A proline projecting from a loop marked the site on the target, a GGDEF domain-containing protein from Nitrobacteraceae, where a 94-residue minibinder was modelled to sit. All structures and binding outcomes described here were computed rather than measured.

Target sequence: MNDLHAWLSQQHHGLRTFRTFQQKLETLGRDDPAQRGLCRLLSGLVGSYIEAFDEAPLPVEIAEGAYHRLLTLVESIDLNADAHRRLADINRVAESRLWR

Starting binder: SFLEGLSPEERKRLRNKLLYLMDFHLRNFALTLIQIAKKKGASEEIIEEMKAMKREYMGRLEAAFDAGDVEGHLAIAREFIERFIELFKKAMGQ

Predicted complex (target, then binder):
């Protein structure tokens, strides 16, 4: 997850960034069973945003907000935490939205 | 003269940001015109042509951006605007 956050922090707020991030999540979840559930939740969150705007105009305010929300969410995840914190991170991702 | 106060690296970052923003707005422009054409009753065939042109040109703009080919990037953008407007006029019966 630290490598994904570092990569994400260098990107722009276009849908290409989110599609590429989703691909990286799929690779990470395939390679690391301990993070697989979290990666699937994050992938679903990102995927719903991509689908909402795939064939629709994307207001810049929504795009900037979605990028910053995703960046903040990924930064907040503690991969070295115990099971209680991991559950809290999963629930926080499940409650999140990248746009209104 | 604002640009004269920037390092080569700062100029490159600003230029990339402007290209990114141009592409972002070009995508919105194209999708808005597709929506208008749909509302005005354009055929499914010409709507699919508009969608295909947008996809082709967005891919070409991404490739030029990744290659750092600024002149090519701007040429692709100009070509897209010109061709897409002509296709939109056709969709509107003009």
């Amino acid at each position: 997850m630290n490598d994904l956050h570092a990569w994400l922090s260098q990107q722009h707020h276009g849908l290409r960034t989110f599609r590429t991030f989703q691909q990286k999540l799929e690779t990470l979840g395939r390679d690391d069973p301990a993070q697989r559930g979290l990666c699937r939740l994050l992938s679903g969150l990102v995927g719903s945003y991509i689908e909402a705007f795939d064939e629709a105009p994307l207001p810049v305010e929504i795009a900037e907000g979605a990028y910053h929300r995703l960046l903040t969410l990924v930064e907040s995840i503690d991969l070295n935490a115990d099971a209680h914190r991991r559950l809290a991170d999963i629930n926080r991702v499940a409650e999140s939205r990248l746009w209104r | 003269s604002f640009l004269e106060g920037l390092s080569p690296e700062e100029r490159k970052r600003l230029r990339n940001k402007l290209l990114y923003l141009m592409d972002f707005h070009l995508r919105n422009f194209a999708l808005t015109l597709i929506q208008i054409a749909k509302k005005k009753g354009a055929s499914e065939e010409i709507i699919e042509e508009m969608k295909a042109m947008k996809r082709e040109y967005m891919g070409r703009l991404e490739a030029a951006f990744d290659a750092g080919d600024v002149e090519g990037h701007l040429a692709i953008a100009r070509e897209f605007i010109e061709r897409f407007i002509e296709l939109f006029k056709k969709a509107m019966g003009q």

That proline, Pro57, belonged to a target loop running from Asp54 to Pro59, while His12, His13, Gly14 and Arg16 formed a second patch. The binder's first helix spanned both, and its second helix reached target Arg16. Each step made one swap in the running best, initially the starting binder.

## Step 1: E62Q

With the E62Q swap, the binder was predicted to bind just as strongly. Glu62, on its second helix, had rested against target Arg16. Glutamine kept that contact and added a hydrogen bond, suggesting that the negative charge was dispensable. The swap was not retained.

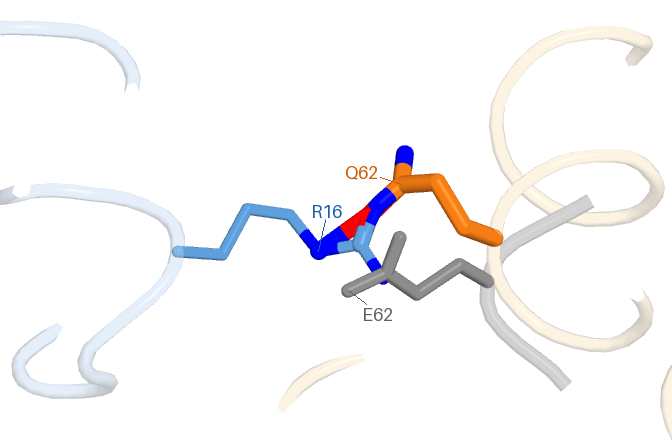
E62Q beside target Arg16, with the old side chain gray, the new one orange and target residues blue. The close-ups each come from a single predicted structure, whose polar contacts are dashed; only those that persist from model to model count as bonds in the text.

## Step 2: L21I

For the L21I variant, expected binding was on par with the running best's, which stayed in place. Leu21, on the binder's first helix, had only grazed target His13. Isoleucine lay against His12 instead, and binder Asp23 gained a salt bridge to target Arg16, without evident benefit.

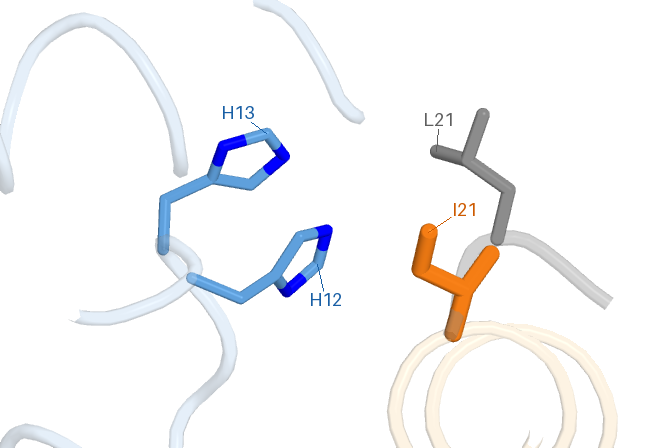
L21I near target His12 and His13.

## Step 3: N28Y

Next came N28Y, which greatly worsened predicted binding and was discarded. Asn28, on the binder's first helix, had fitted against target Pro57 and Leu58 and hydrogen-bonded to the Leu58 backbone. The variant could not be placed reliably, perhaps because a ring could not reproduce that close polar fit.

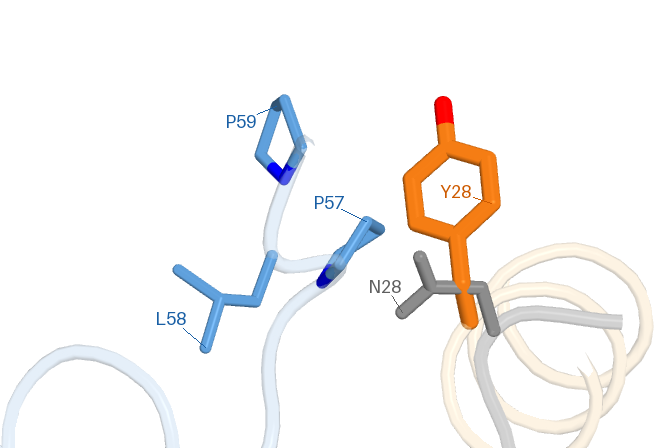
N28Y with target Pro57, Leu58 and Pro59.

## Step 4: Y20L

Edited by Y20L, the binder was expected to hold the target about as well, and tyrosine stayed. This first-helix residue had touched target His12 and Gly14, hydrogen-bonding to the glycine's backbone. Leucine kept only the His12 contact, so that bond apparently contributed little.

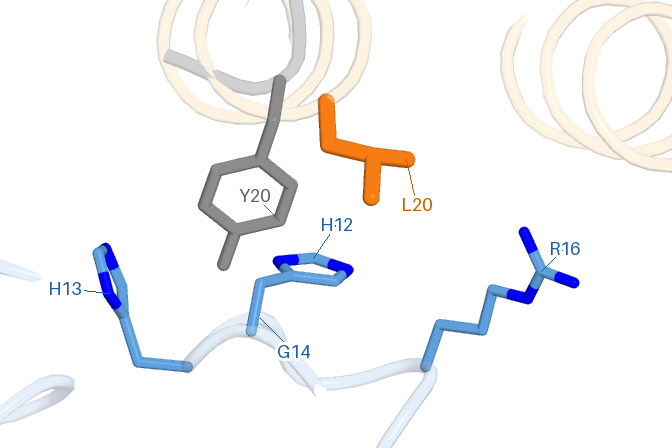
Y20L among target His12, His13, Gly14 and Arg16.

## Step 5: N28V

For N28V, predicted binding was far weaker than the running best's, and no dependable complex emerged. Valine is near asparagine in size, but its branched hydrocarbon side chain cannot hydrogen-bond to the backbone of target Leu58. Asparagine was retained.

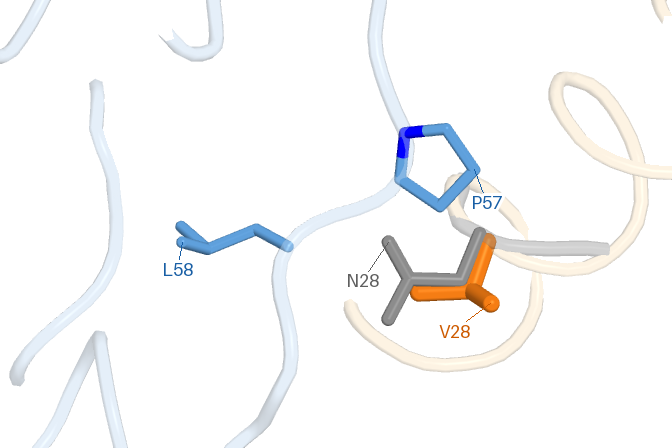
N28V laid onto the earlier design's pose, beside target Pro57 and Leu58.

## Step 6: K54Y

The K54Y swap left modelled binding essentially alone and was not adopted. Both side chains at this second-helix position merely brushed target Glu55. Binder Arg55 gained a salt bridge to that glutamate while binder Arg27 lost its bond to the target's Asp54 backbone, changes that may have offset each other.

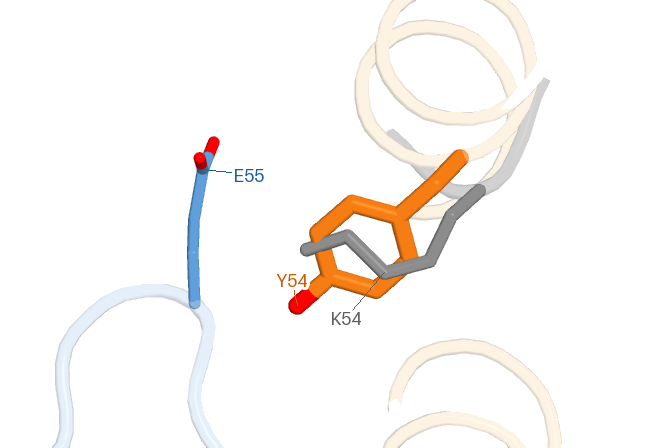
K54Y next to target Glu55.

## Step 7: F24I

Given F24I, the binder was predicted to bind much less strongly, and the swap was dropped. Phe24, on the first helix, had nestled among target His13, Leu58, Val60 and Ala63. The variant's placement was uncertain, but isoleucine probably lacked the reach and breadth to cover this largely hydrophobic surface.

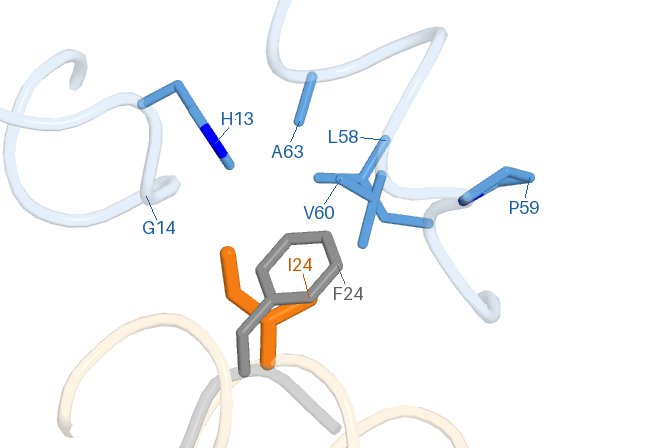
F24I amid target His13, Leu58, Val60 and Ala63.

## Step 8: Y20S

The Y20S variant was expected to match the running best and did not replace it. Serine still touched target His12 but gave up Gly14, while binder Leu21 and Phe24 also came against His12. Again, the tyrosine ring appeared unnecessary.

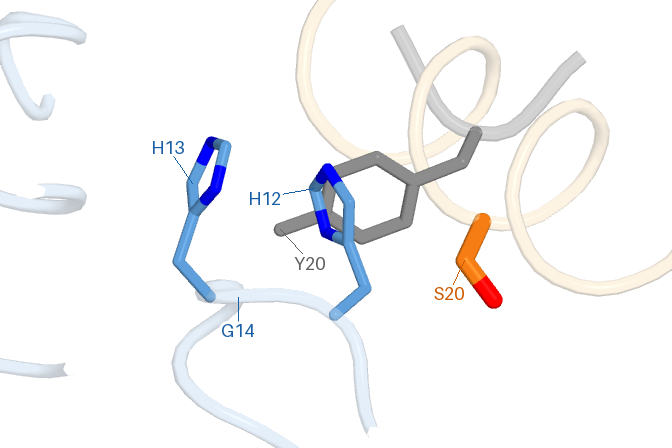
Y20S with target His12, His13 and Gly14.

## Step 9: N28D

Then came N28D, which sharply reduced predicted binding and was rejected, with no trustworthy arrangement found. Aspartate preserves asparagine's shape but replaces its hydrogen-bond donor with a charged acceptor. This suggested that the backbone of target Leu58 needed the neutral amide.

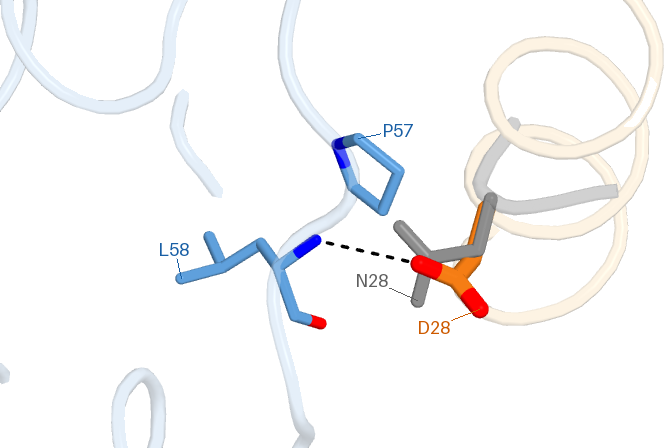
N28D facing target Pro57 and Leu58.

## Step 10: R27F

With R27F, the binder was computed to bind far more weakly, so arginine stayed. From the first helix, Arg27 had hydrogen-bonded to the backbones of target Phe53, Asp54 and Ala56. A guanidinium group can donate to several carbonyls at once, which phenylalanine cannot, and the variant had no well-defined binding mode.

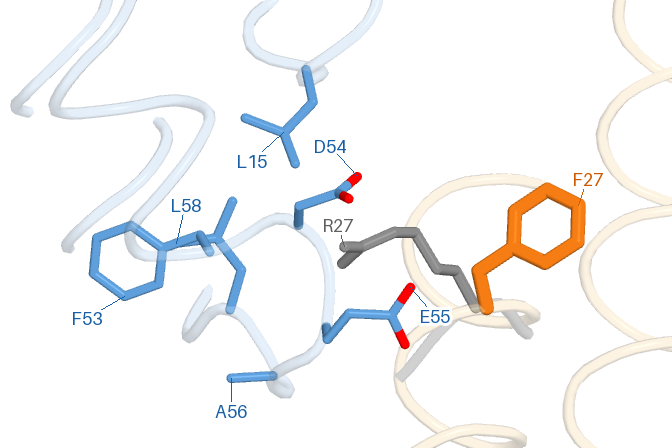
R27F near target Phe53, Asp54, Glu55 and Ala56.

## Step 11: E62D

For E62D, expected binding was level with the running best's, and the swap was set aside. Aspartate remained against target Arg16 and formed a salt bridge with it. Binder Asp66 already paired with that arginine, possibly leaving little for another bridge to add.

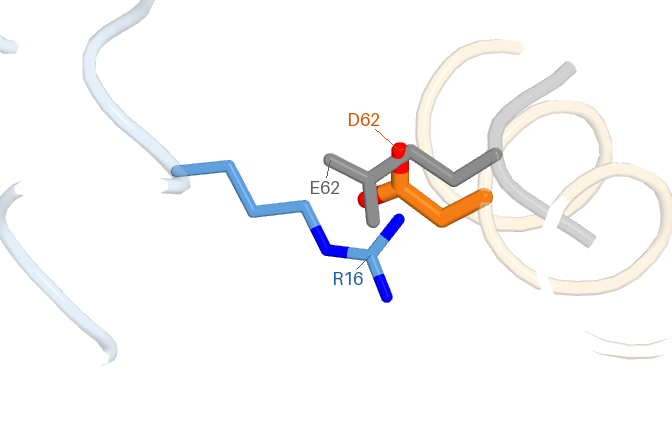
E62D beside target Arg16.

## Step 12: N28S

The N28S swap severely weakened predicted binding, gave no credible complex and was discarded. Serine can donate a hydrogen bond but was probably too short to reach the backbone of target Leu58. Together with tyrosine, valine and aspartate, it pointed to a need for both asparagine's length and its amide.

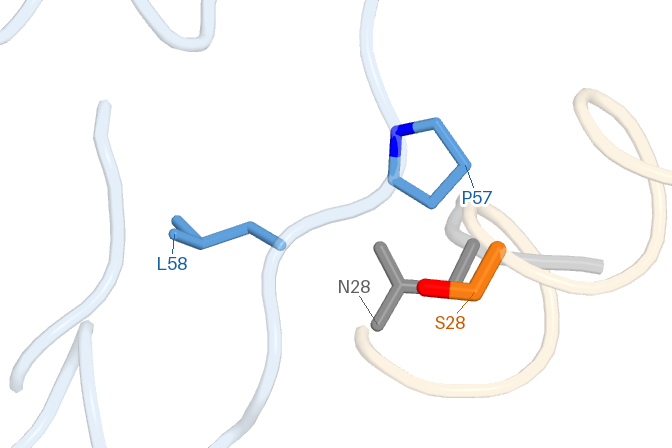
N28S opposite target Pro57 and Leu58.

## Step 13: L21S

Carrying L21S, the binder was predicted to bind more strongly and became the running best. Serine lay against target His12, where leucine had skimmed His13. Binder Phe24 also reached His12, and binder Asp23 formed a salt bridge with target Arg16. Similar contacts had appeared with L21I or Y20S without benefit, so they did not by themselves explain the gain.

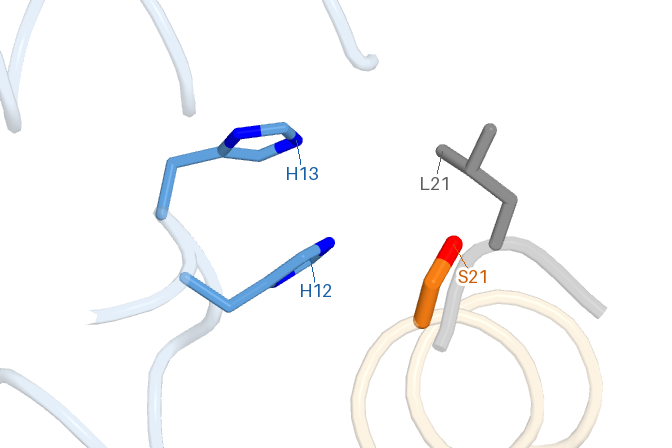
L21S near target His12 and His13.

## Step 14: R27H

For R27H, expected binding was weaker than that of the running best, now containing Ser21, and arginine was kept. Histidine preserved the backbone bonds to target Phe53 and Ala56 but only leaned on Asp54. A salt bridge between binder Lys54 and target Glu55 also disappeared. The milder loss than with phenylalanine was consistent with partial replacement of arginine's hydrogen bonds.

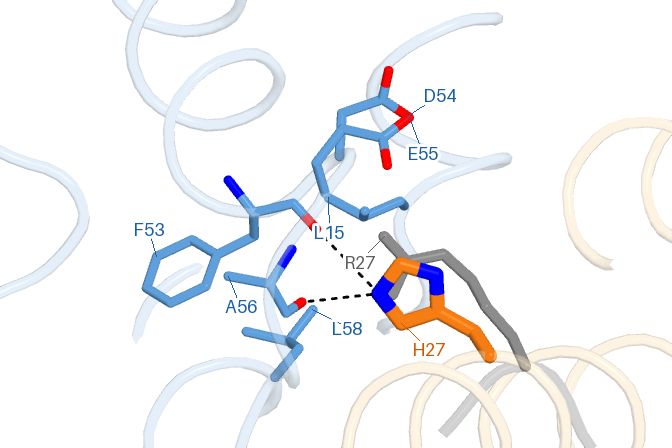
R27H with target Phe53, Asp54, Glu55 and Ala56.

## Step 15: L31T

Next was L31T, which worsened modelled binding and was dropped. Leu31, on the binder's first helix, had covered target Glu55, Ala56 and Pro57. The smaller, more polar threonine missed Glu55, and binder Ser21 lost touch with target His12. Poorer coverage of the proline's loop was a plausible cause.

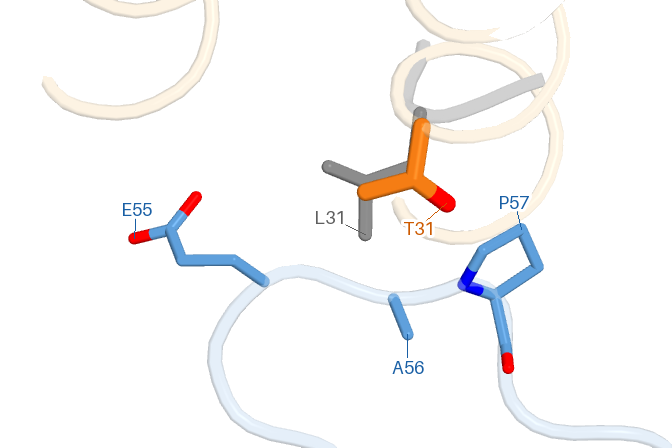
L31T against target Glu55, Ala56 and Pro57.

## Step 16: Y20Q

Edited by Y20Q, the binder was expected to bind more tightly, and Gln20 joined Ser21 in the running best. In the Ser21 design, Tyr20 had touched target His12, Gly14 and Arg16 and hydrogen-bonded to Arg16 and Thr17. Glutamine touched only His12. Target Arg16 lost its salt bridge with binder Asp23 and regained one with binder Asp66, while Ser21 lost its contact with target His12.

Removing the ring may have let the arginine settle against the second helix, although the contacts left the cause unclear. Leucine and serine had been neutral here, but both were tested alongside Leu21.

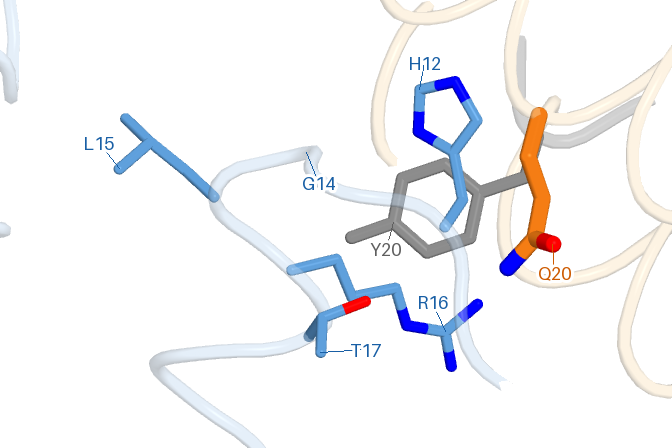
Y20Q among target His12, Gly14, Arg16 and Thr17.

## Step 17: L31V

For L31V, predicted binding fell below the running best's, so leucine remained. Valine touched the same target residues, Glu55, Ala56 and Pro57. Binder Lys51 replaced Lys54 in bridging to Glu55, and binder Arg27 met target Leu15. These contacts did not explain the loss, but valine and threonine are both shorter than leucine and β-branched, which may have loosened the fit or destabilized the helix.

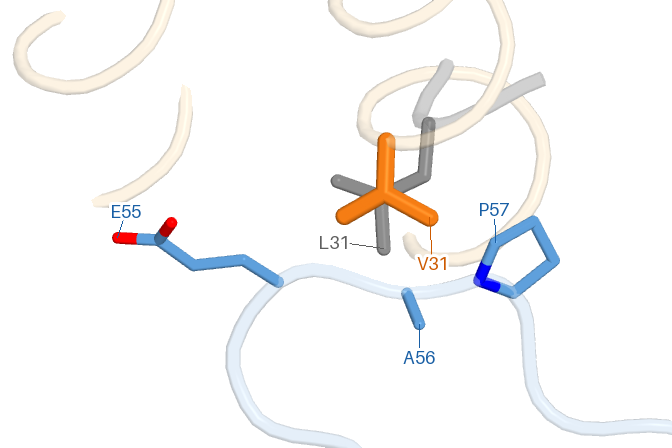
L31V beside target Glu55, Ala56 and Pro57.

## Step 18: E62D

Tried again alongside Gln20 and Ser21, E62D left predicted binding much the same and was not kept. Aspartate held the salt bridge that glutamate now made with target Arg16, though not its packing. New contacts from binder Arg13, Ser21 and Phe65 to target Gln10, His12 and Arg16, respectively, brought no net advantage.

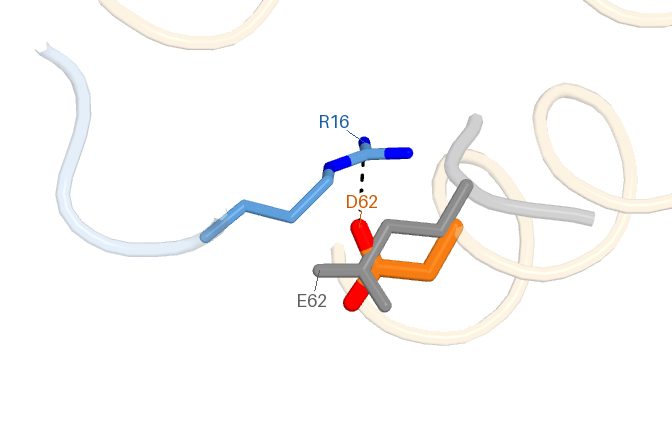
E62D facing target Arg16.

## Step 19: L3F

With L3F, the binder was expected to bind about as strongly, and the swap was not adopted. The position lay in a loop near the binder's N-terminus, where neither side chain made lasting contact with the target.

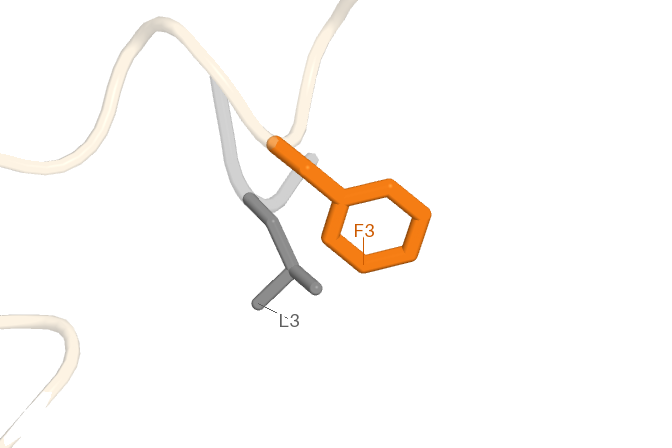
L3F, with no target residue close enough to be drawn.

## The resulting design

The best design overall combined L21S and Y20Q. It was predicted to bind far better than the starting binder, with a confidently modelled interface.

Final binder: SFLEGLSPEERKRLRNKLLQSMDFHLRNFALTLIQIAKKKGASEEIIEEMKAMKREYMGRLEAAFDAGDVEGHLAIAREFIERFIELFKKAMGQ

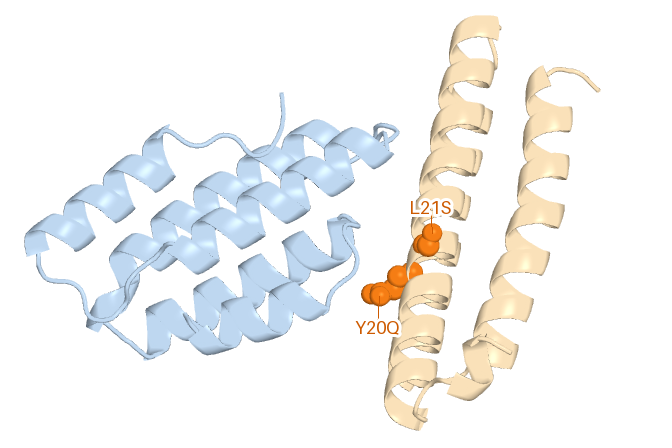
The final complex, with the target pale blue, the binder pale orange and the Y20Q and L21S side chains as orange spheres.

The predictions favored a helix presenting four side chains to the target's Pro57 loop and its flanks: a broad aromatic at binder position 24 for target Leu58, Val60 and Ala63; arginine at 27 for the backbones of Phe53, Asp54 and Ala56; asparagine at 28 for the Leu58 backbone; and leucine at 31 across Glu55 to Pro57. Near target His12, they favored polar glutamine and serine at binder positions 20 and 21.

Binder position 62 accepted glutamate, aspartate or glutamine opposite target Arg16, while binder Gln35 and Asp66 made contacts but were never varied. The changes to avoid, by these predictions, were those that shortened the hydrophobic side chains at 24 and 31 or disturbed the hydrogen bonds from 27 and 28 to the target's backbone.